Client: The target is a helix-turn-helix conjugative transposon-like domain-containing protein from Paenibacillaceae. The starting binder is an antibody Fv, with heavy chain HC and light chain LC.
Target sequence: MENKDDAEMITDRQLLELMQAVRQKDPEAMLQLIQLYKEDIVNISKFIHMPKEDAVSEIILEFLEYIQRSD
Starting design: VH: EVQLVQSGAEVKKPGESLKISCKGSGYTFRRRSIGWVRQMPGKGLEWMGVIFLIGNFIRYSPSFQGQVTISADKSISTAYLQWSSLKASDTAMYYCARTTWGKDGSSNFIYMDVWGKGTTVTVSS VL: QSVLTQPPSASGTPGQRVTISCSGSSSIDEDEGVYWYQQLPGTAPKLFIYRDNKRPSGVPDRFSGSKSGTSASLAISGLRSEDEADYYCAAFDDSLAAMVFGTGTKVTVL

Co-folded model of the target and the binder:
Amino acid sequence: MENKDDAEMITDRQLLELMQAVRQKDPEAMLQLIQLYKEDIVNISKFIHMPKEDAVSEIILEFLEYIQRSD
Amino acid sequence: EVQLVQSGAEVKKPGESLKISCKGSGYTFRRRSIGWVRQMPGKGLEWMGVIFLIGNFIRYSPSFQGQVTISADKSISTAYLQWSSLKASDTAMYYCARTTWGKDGSSNFIYMDVWGKGTTVTVSS
Amino acid sequence: QSVLTQPPSASGTPGQRVTISCSGSSSIDEDEGVYWYQQLPGTAPKLFIYRDNKRPSGVPDRFSGSKSGTSASLAISGLRSEDEADYYCAAFDDSLAAMVFGTGTKVTVL
């Protein structure tokens, strides 16, 4: 039985540092960020009328673009 | 303690704009979602939509698409519900609720676990 | 335009068992499950049942939920005066890609 409360172990500082590395196109940081949010991404996909894997891909792209646009 | 604090009651006239707020505290704001629920006087609950605070994903119930705007300012842990031109039929109580998820085996599920106290909006001539 | 239908009211005397039905269409997502919210007069709703039959911490065990297909039920055993409230079921509708609430049931303690 897993829930989002267990996923809140990362600190705000650690999250911001990860996001900064993603802005600098570090591929390992991108994978870590996607992994950290993987269940969130699945849950968002429920609200999108397209095949699940296509919805997940669109969400990942939009999420990464959002991070990089936060300059 | 997890809390959602909503802005105070509003009395407005038709055609005016309005933006009401919902500030989260006691948890990592950007790791959860905020949903909005309308309750017209003497009526039931209506789900309006949700904002996911990763990537700024916003989804509306079809009944509310184009009628309101959901937004957030993550730097101050605040979500918003906004009208560009209020109608008398917008008179209602508006709740924000933290929308979260759980997992049971391979199945994910989404629910509203913490609610604000509501913002009363009255729109009359 | 609710897709979850509840009886408008239910009543009982203290100590009785009261049940509230919640009927959904085939578009209701069965894997998401059914949720129940209590709304005491003049207050915000509070989650009482999640995932059909589970109770959050602090909710009395006299509240129980069940589900069969697209129909669900909330039962209140040992009815008490503080249980007088409105009760709403909720679920996810796959065709709307949206969460939906039931029509609501006012429980009166006689």
How does the starting design sit?

Consultant: Every structure and outcome discussed here is computed, not measured. Numbering runs sequentially along each chain, and binder residues carry HC or LC. The heavy chain does most of the work. In CDR-H2, HC Phe52, Ile54 and Phe57 press on a largely hydrophobic face that includes target Tyr37, Ile44, Phe47 and Phe63. HC Arg31 forms a salt bridge with target Asp40, and HC Lys103 forms one with target Glu39. HC Trp101 spans target Asn3, Lys4, Glu39 and Asn43. The light chain adds a salt bridge from LC Glu32 to target Lys46, while LC Phe92 and Ala97 rest against target Phe47.

Client: Trial 1 puts threonine in place of HC Val50 in CDR-H2 and tyrosine in place of HC Phe109 in CDR-H3. What happens?

Consultant: Predicted binding is about level with the parent, which stays as it is. HC Val50 packs on target Phe47, and Thr50 has no steady contact. HC Phe109 only grazes target Asn43 and Lys46, whereas Tyr109 packs on target Met1. The loss and the gain may roughly cancel.

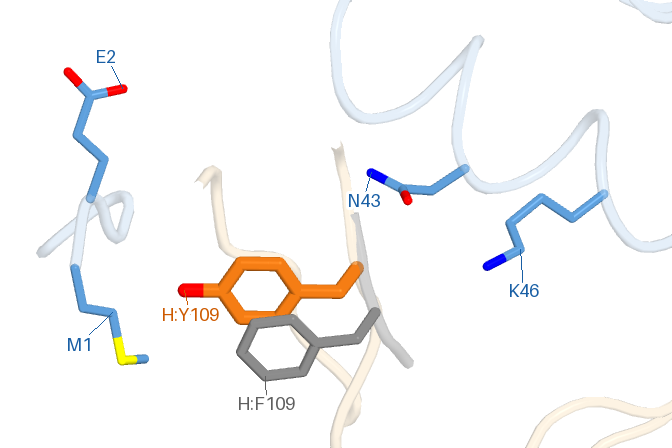
Close-up of tyrosine in place of HC Phe109, with the old side chain gray, the new one orange, and target Met1, Glu2, Asn43 and Lys46 blue. Each close-up shows one of several predicted models, with close polar atoms joined by dashes; only those that persist from model to model count as bonds in the text.

Client: Trial 2 combines leucine in place of HC Arg30 in CDR-H1 with phenylalanine in place of HC Ile110 in CDR-H3. How does it fare?

Consultant: It is expected to be a stronger binder than the parent, and both substitutions are carried forward. HC Arg30 has no steady target contact. Leu30 packs on target Asp12, Leu15 and Leu16, and its backbone hydrogen-bonds to Asp12 and Tyr37. At 110, isoleucine's packing on target Asn43 and Phe47 becomes phenylalanine's on Lys46 and Phe47. Nearby, the HC Thr28 side chain gains a hydrogen bond to the backbone of target Ile10. A hydrophobic leucine probably suits the two target leucines, though the trial cannot divide the credit.

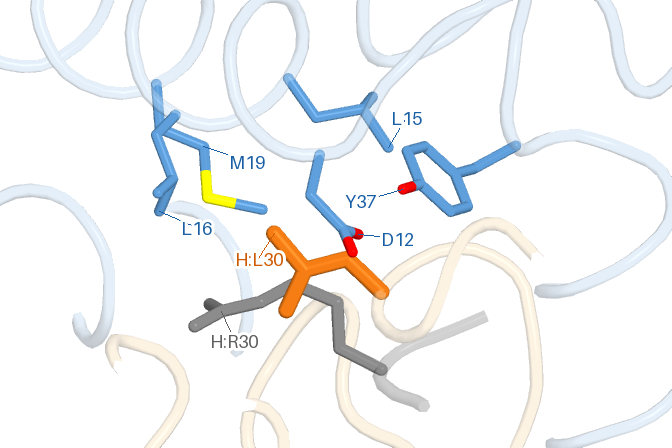
Close-up of leucine in place of HC Arg30, with target Asp12, Leu15, Leu16, Met19 and Tyr37.

Client: Trial 3 tests leucine in place of HC Phe29 in CDR-H1 and arginine in place of HC Tyr111 in CDR-H3. What is the result?

Consultant: The pair is predicted to destabilize the complex badly, so the parent stays. The backbone of HC Phe29 hydrogen-bonds to target Asp12, but Leu29 has no steady contact. HC Tyr111 lightly touches target Asn3, and Arg111 does not. The pose shifts, and HC Thr28 and Leu30 lose their hydrogen bonds to target Ile10 and Asp12. Leucine, smaller and not aromatic, may support this loop less well, but the arginine could also contribute.

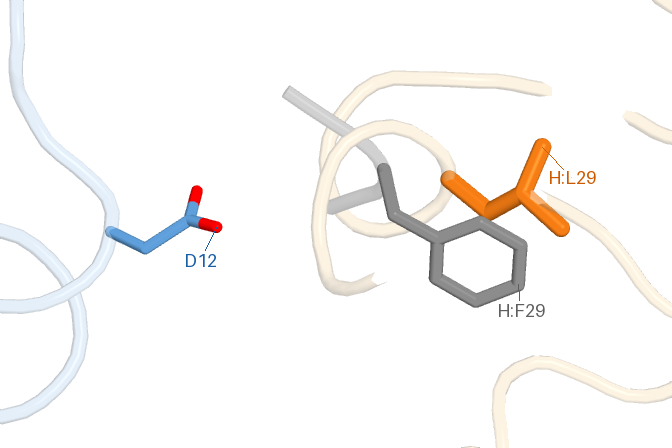
Close-up of leucine in place of HC Phe29, with target Asp12.

Client: In trial 4, leucine takes the place of HC Thr28, methionine that of HC Ile54 in CDR-H2, and methionine that of LC Lys54 in CDR-L2. Where does that land?

Consultant: It comes out far behind the parent in the prediction, and none of the three is kept. HC Thr28 packs on target Glu8, Thr11 and Asp12, and its side chain hydrogen-bonds to the backbone of Ile10. Leu28 packs on Asp12 and Leu15 instead. HC Met54 keeps isoleucine's contacts with target Tyr37, Ile44 and Phe63 and adds Ile41. LC position 54 has no steady contact either way. HC Leu30 also loses its hold on Asp12. One likely cost is that leucine's side chain cannot hydrogen-bond as threonine's does.

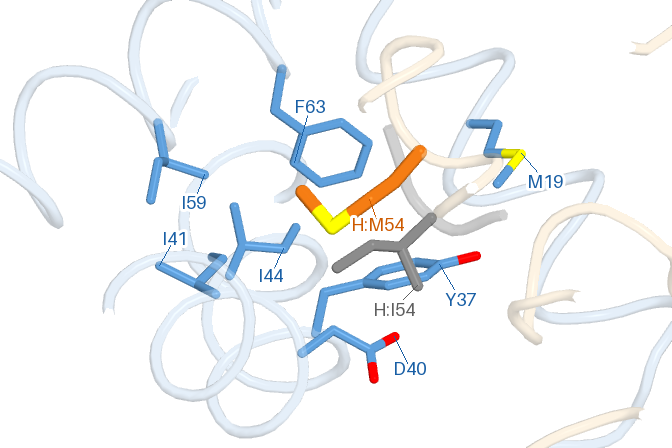
Close-up of methionine in place of HC Ile54, with target Met19, Tyr37, Asp40, Ile41, Ile44, Ile59 and Phe63.

Client: Trial 5 stays in CDR-H1, with serine in place of HC Thr28 and arginine in place of HC Leu30. What does the prediction say?

Consultant: This version is expected to be a weaker binder, and the parent is unchanged. Ser28 hydrogen-bonds to target Asp12 but gives up threonine's link to Ile10 and its packing. Arg30 packs only on target Leu16, losing Asp12, Leu15 and both backbone hydrogen bonds. HC Phe29 loses its backbone hydrogen bond to Asp12 as well. A charged side chain is probably a poorer match for the leucines, although the serine may share the blame.

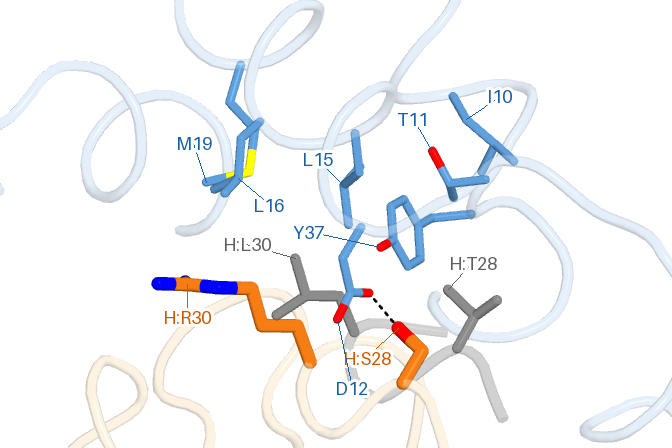
Close-up of arginine in place of HC Leu30 and serine in place of HC Thr28, with target Ile10, Thr11, Asp12, Leu15, Leu16, Met19 and Tyr37.

Client: Trial 6 has arginine in place of HC Phe29, tyrosine in place of HC Phe57 in CDR-H2, and lysine in place of LC Ser95 in CDR-L3. How does that compare?

Consultant: Together they are predicted to diminish binding, and the parent stands. Arg29 packs on target Asp12 but loses phenylalanine's backbone hydrogen bond. HC Phe57 packs on target Ile44, Ile59, Glu62 and Phe63; Tyr57 keeps only Ile44. LC Ser95 has a backbone hydrogen bond to target His49, which Lys95 reduces to a light touch. The pose shifts and HC Thr28 loses its contacts. Tyrosine's added polarity may suit the hydrophobic patch less, but three changes are entangled here.

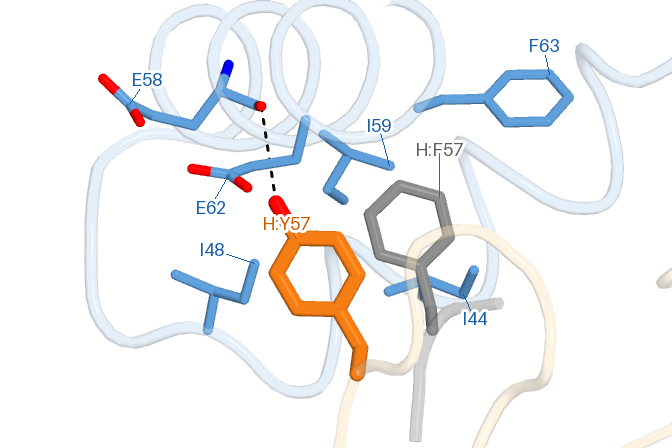
Close-up of tyrosine in place of HC Phe57, with target Ile44, Ile48, Glu58, Ile59, Glu62 and Phe63.

Client: Trial 7 pairs alanine in place of HC Val50 with tryptophan in place of LC Phe92 in CDR-L3. What follows?

Consultant: Binding is predicted to fall far below the parent's, so neither substitution is adopted. Ala50 loses valine's packing on target Phe47. LC Trp92 still packs on Phe47 but no longer on Lys46. HC Trp47 and LC Ala97 also lose Phe47, and HC Asn108 loses its hydrogen bond to target Glu39. Thr50 also lacked a steady contact in trial 1, at little predicted cost, so that loss alone is a weak explanation. The larger tryptophan may disturb the packing around Phe47.

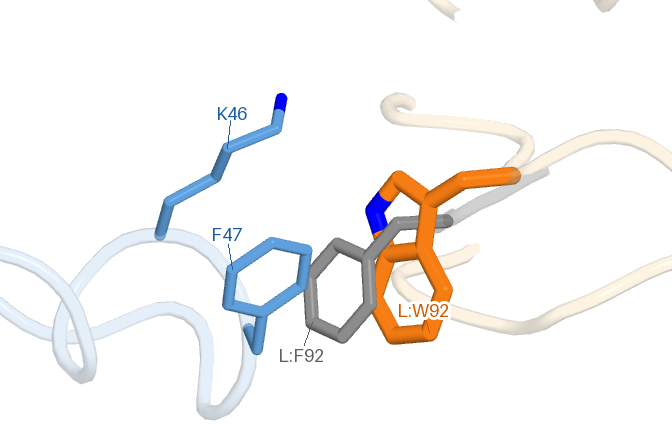
Close-up of tryptophan in place of LC Phe92, with target Lys46 and Phe47.

Client: Trial 8 places leucine at HC Ile54, serine at HC Gly55, and aspartate at HC Gly102 in CDR-H3. Does the balance change?

Consultant: Yes, the trio comes out ahead in the prediction and becomes part of the parent. Leu54 keeps target Tyr37 and Phe63 but releases Ile44. Gly55 merely brushes target Phe63 and Tyr66, while Ser55 packs on Tyr37 and Phe63 and hydrogen-bonds to Tyr37. Asp102 packs on target Glu2, where glycine made only slight contact. Against this, HC Arg31 loses its salt bridge with target Asp40. Serine's polar group plausibly helps by reaching Tyr37, but no substitution is tested alone.

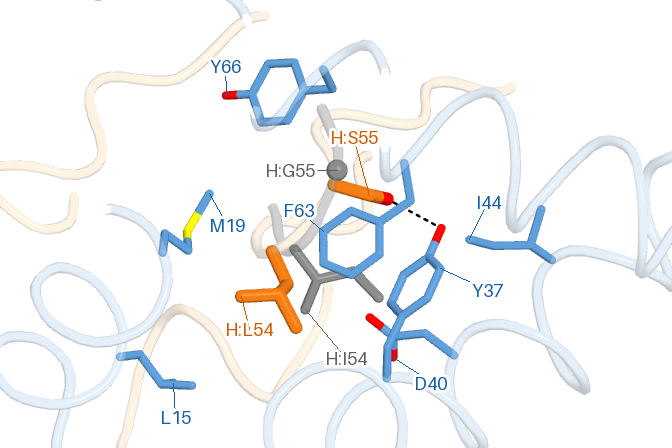
Close-up of leucine in place of HC Ile54 and serine in place of HC Gly55, with target Leu15, Met19, Tyr37, Asp40, Ile44, Phe63 and Tyr66.

Client: Trial 9 is asparagine in place of HC Phe29, with threonine in place of LC Asp94 in CDR-L3. What is the outcome?

Consultant: It is expected to be a weaker binder than the parent, which remains in place. Asn29 retains the backbone hydrogen bond to target Asp12, and HC Tyr27 and Ser77 gain hydrogen bonds to the same residue. Yet HC Thr28 loses target Ile10, Thr11 and Asp12. LC Asp94 has a backbone hydrogen bond to target His49 that Thr94 does not keep. Small, polar asparagine may not support the loop as phenylalanine does.

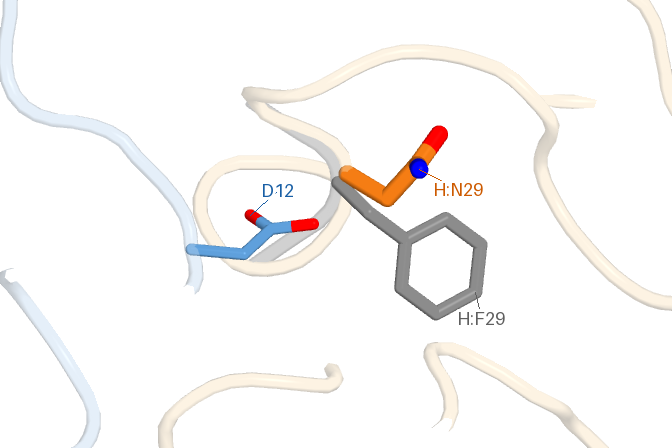
Close-up of asparagine in place of HC Phe29, with target Asp12.

Client: Trial 10 sets arginine in place of HC Leu30 and isoleucine in place of HC Leu54. How does this pair do?

Consultant: The complex is predicted to be strongly destabilized, and the parent keeps both leucines. Arg30 forms a salt bridge with target Asp12 and packs on Leu15 and Leu16, but loses leucine's backbone hydrogen bond. Ile54 keeps target Tyr37 and Phe63 and adds Leu15. Elsewhere, HC Phe29 loses its backbone bond to Asp12, and HC Lys74 loses Leu16. Placing a charge beside the leucines may cost more than the salt bridge returns.

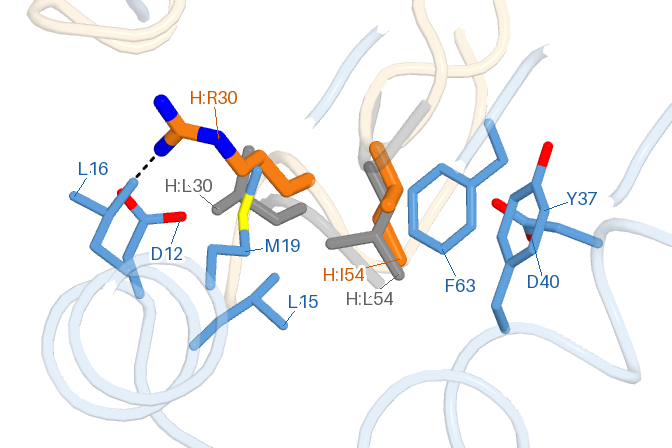
Close-up of isoleucine in place of HC Leu54 and arginine in place of HC Leu30, with target Asp12, Leu15, Leu16, Met19, Tyr37, Asp40 and Phe63.

Client: Trial 11 also has arginine in place of HC Leu30, now with glutamate in place of HC Arg32 in CDR-H1. And here?

Consultant: Predicted binding drops far behind, leaving the parent as it was. Arg30 forms a salt bridge with target Asp12, and its side chain hydrogen-bonds to the backbone of Ile10, but leucine's packing disappears. HC Arg32 has a salt bridge with target Asp6; Glu32 has no steady contact. The pose shifts, HC Thr28 loses its contacts, and HC Ser55 moves to target Asp40. Glutamate shares Asp6's negative charge, so it cannot replace that attraction.

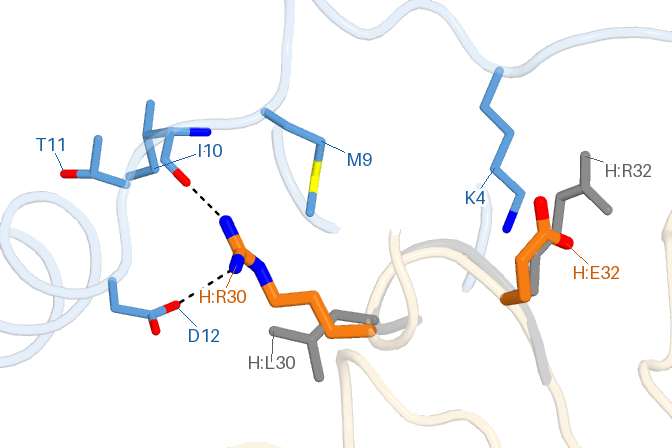
Close-up of arginine in place of HC Leu30 and glutamate in place of HC Arg32, the old binder laid onto the new pose, with target Lys4, Met9, Ile10, Thr11 and Asp12.

Client: Trial 12 makes two conservative substitutions: isoleucine in place of HC Leu30 and glutamine in place of HC Asn56 in CDR-H2. What is predicted?

Consultant: A much weaker binder is expected, and the parent does not change. Ile30 keeps the backbone hydrogen bond to target Asp12 and the packing on Asp12, Leu15 and Leu16. Gln56 still packs on target Tyr66, as asparagine does. HC Leu54 gains target Met19, while HC Lys74 loses Leu16. These contacts do not explain so large a drop.

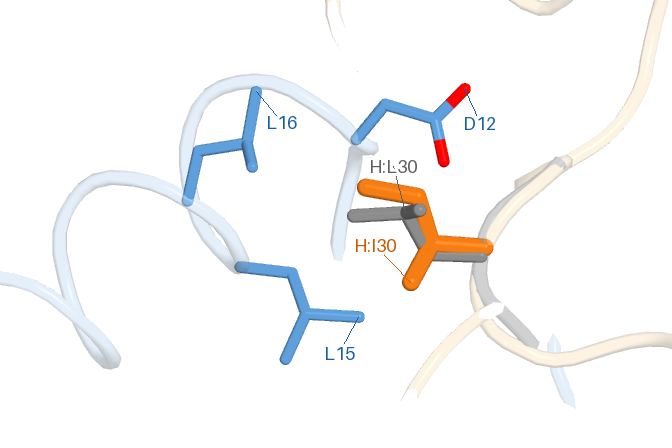
Close-up of isoleucine in place of HC Leu30, with target Asp12, Leu15 and Leu16.

Client: Trial 13 joins threonine in place of HC Tyr27 in CDR-H1 to proline in place of HC Ser55. What does that do?

Consultant: It is predicted to diminish binding severely, so both stay out of the parent. HC Tyr27 barely meets target Asp12; Thr27 packs on Thr11 and forms a backbone-to-backbone hydrogen bond with Asp12. Pro55 packs on target Ile44 and Phe63 but loses serine's contacts with Tyr37. HC Thr28 leaves Ile10, Thr11 and Asp12 for Met9. Proline's side chain cannot hydrogen-bond, which probably accounts for part of the loss.

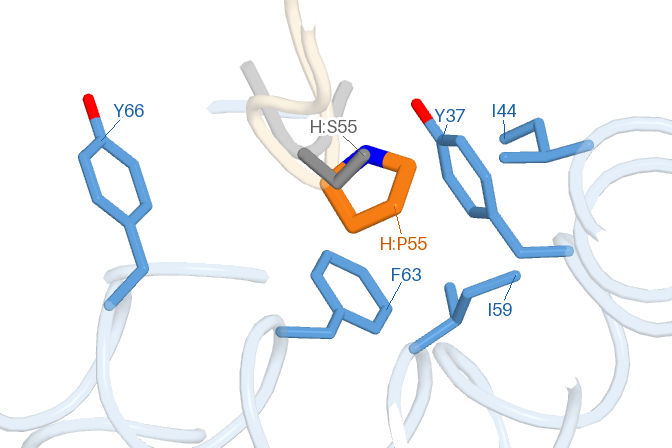
Close-up of proline in place of HC Ser55, with target Tyr37, Ile44, Ile59, Phe63 and Tyr66.

Client: Trial 14 brings tryptophan in place of HC Tyr27 and alanine in place of HC Leu30. Where does it rank?

Consultant: Behind the parent in the prediction, so the parent holds. Trp27 makes only the same slight contact with target Asp12 as tyrosine. Ala30 keeps the backbone hydrogen bond to Asp12 but loses all of leucine's packing on Asp12, Leu15 and Leu16. HC Leu54 gains Leu15, while HC Arg31 loses it. Alanine is probably too small to fill leucine's place.

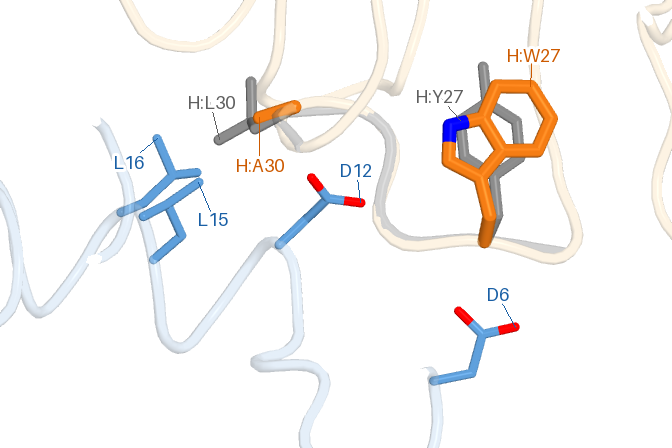
Close-up of alanine in place of HC Leu30 and tryptophan in place of HC Tyr27, with target Asp6, Asp12, Leu15 and Leu16.

Client: Trial 15 replaces HC Arg32 with tyrosine and HC Phe57 with isoleucine. What is the verdict?

Consultant: The prediction favors this pair as a stronger binder, and both enter the parent. Tyr32 gives up arginine's salt bridge with target Asp6 and packs on Lys4. Phe57 packs on target Ile44 and Phe47; Ile57 packs on Ile44, Ile59 and Glu62. HC Arg31 regains its salt bridge with Asp40, and HC Leu54 adds Leu15 and Met19. Isoleucine's hydrophobic side chain plausibly suits the target isoleucines, but the two effects are not separated.

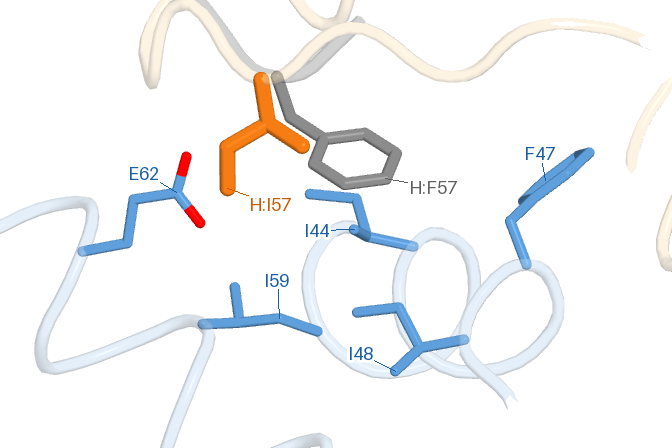
Close-up of isoleucine in place of HC Phe57, with target Ile44, Phe47, Ile48, Ile59 and Glu62.

Client: Which design is best overall?

Consultant: The parent after trial 15, combining the substitutions from trials 2, 8 and 15. It is predicted to bind far more strongly than the starting design.
Final design: VH: EVQLVQSGAEVKKPGESLKISCKGSGYTFLRYSIGWVRQMPGKGLEWMGVIFLLSNIIRYSPSFQGQVTISADKSISTAYLQWSSLKASDTAMYYCARTTWDKDGSSNFFYMDVWGKGTTVTVSS VL: QSVLTQPPSASGTPGQRVTISCSGSSSIDEDEGVYWYQQLPGTAPKLFIYRDNKRPSGVPDRFSGSKSGTSASLAISGLRSEDEADYYCAAFDDSLAAMVFGTGTKVTVL

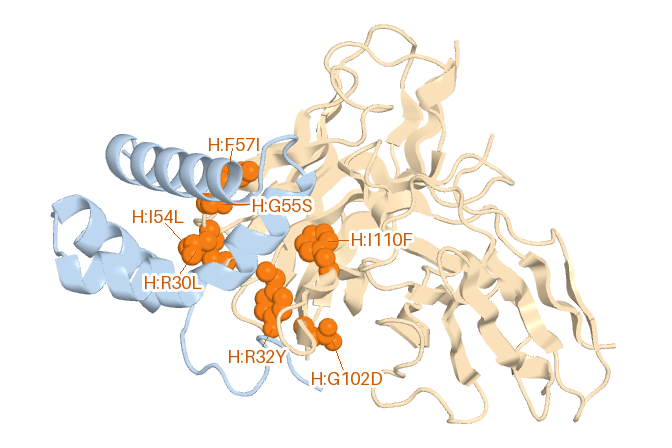
The whole final complex, with the target pale blue, the binder pale orange, and side chains that differ from the start as orange spheres.

Client: What does this target want from a binder?

Consultant: The predictions favor a hydrophobic heavy-chain core with polar contacts around it. At HC 30, leucine is the preferred choice beside target Leu15 and Leu16: arginine, isoleucine and alanine all appear in weaker combinations, though always with a partner substitution. HC Thr28 and Phe29 are best left alone, since every trial that changes either is predicted to lose binding.

In CDR-H2, the favored set is leucine at HC 54, serine at 55 to reach target Tyr37, and isoleucine at 57 against Ile44 and Ile59. Proline at 55 and tyrosine at 57 are best avoided, with the caution that neither is tested alone. At HC 32, tyrosine on target Lys4 is favored, and glutamate is not.

Around target Phe47, the predictions favor keeping LC Phe92 and having phenylalanine at HC 110. HC Arg31 and Lys103, which pair with target Asp40 and Glu39, and LC Glu32, which pairs with Lys46, look worth keeping for their opposite charges, but no trial changes them. Above all, contacts should be judged together: a new salt bridge or hydrogen bond does not ensure better predicted binding if the CDR-H1 loop loses its hold around target Ile10 and Asp12.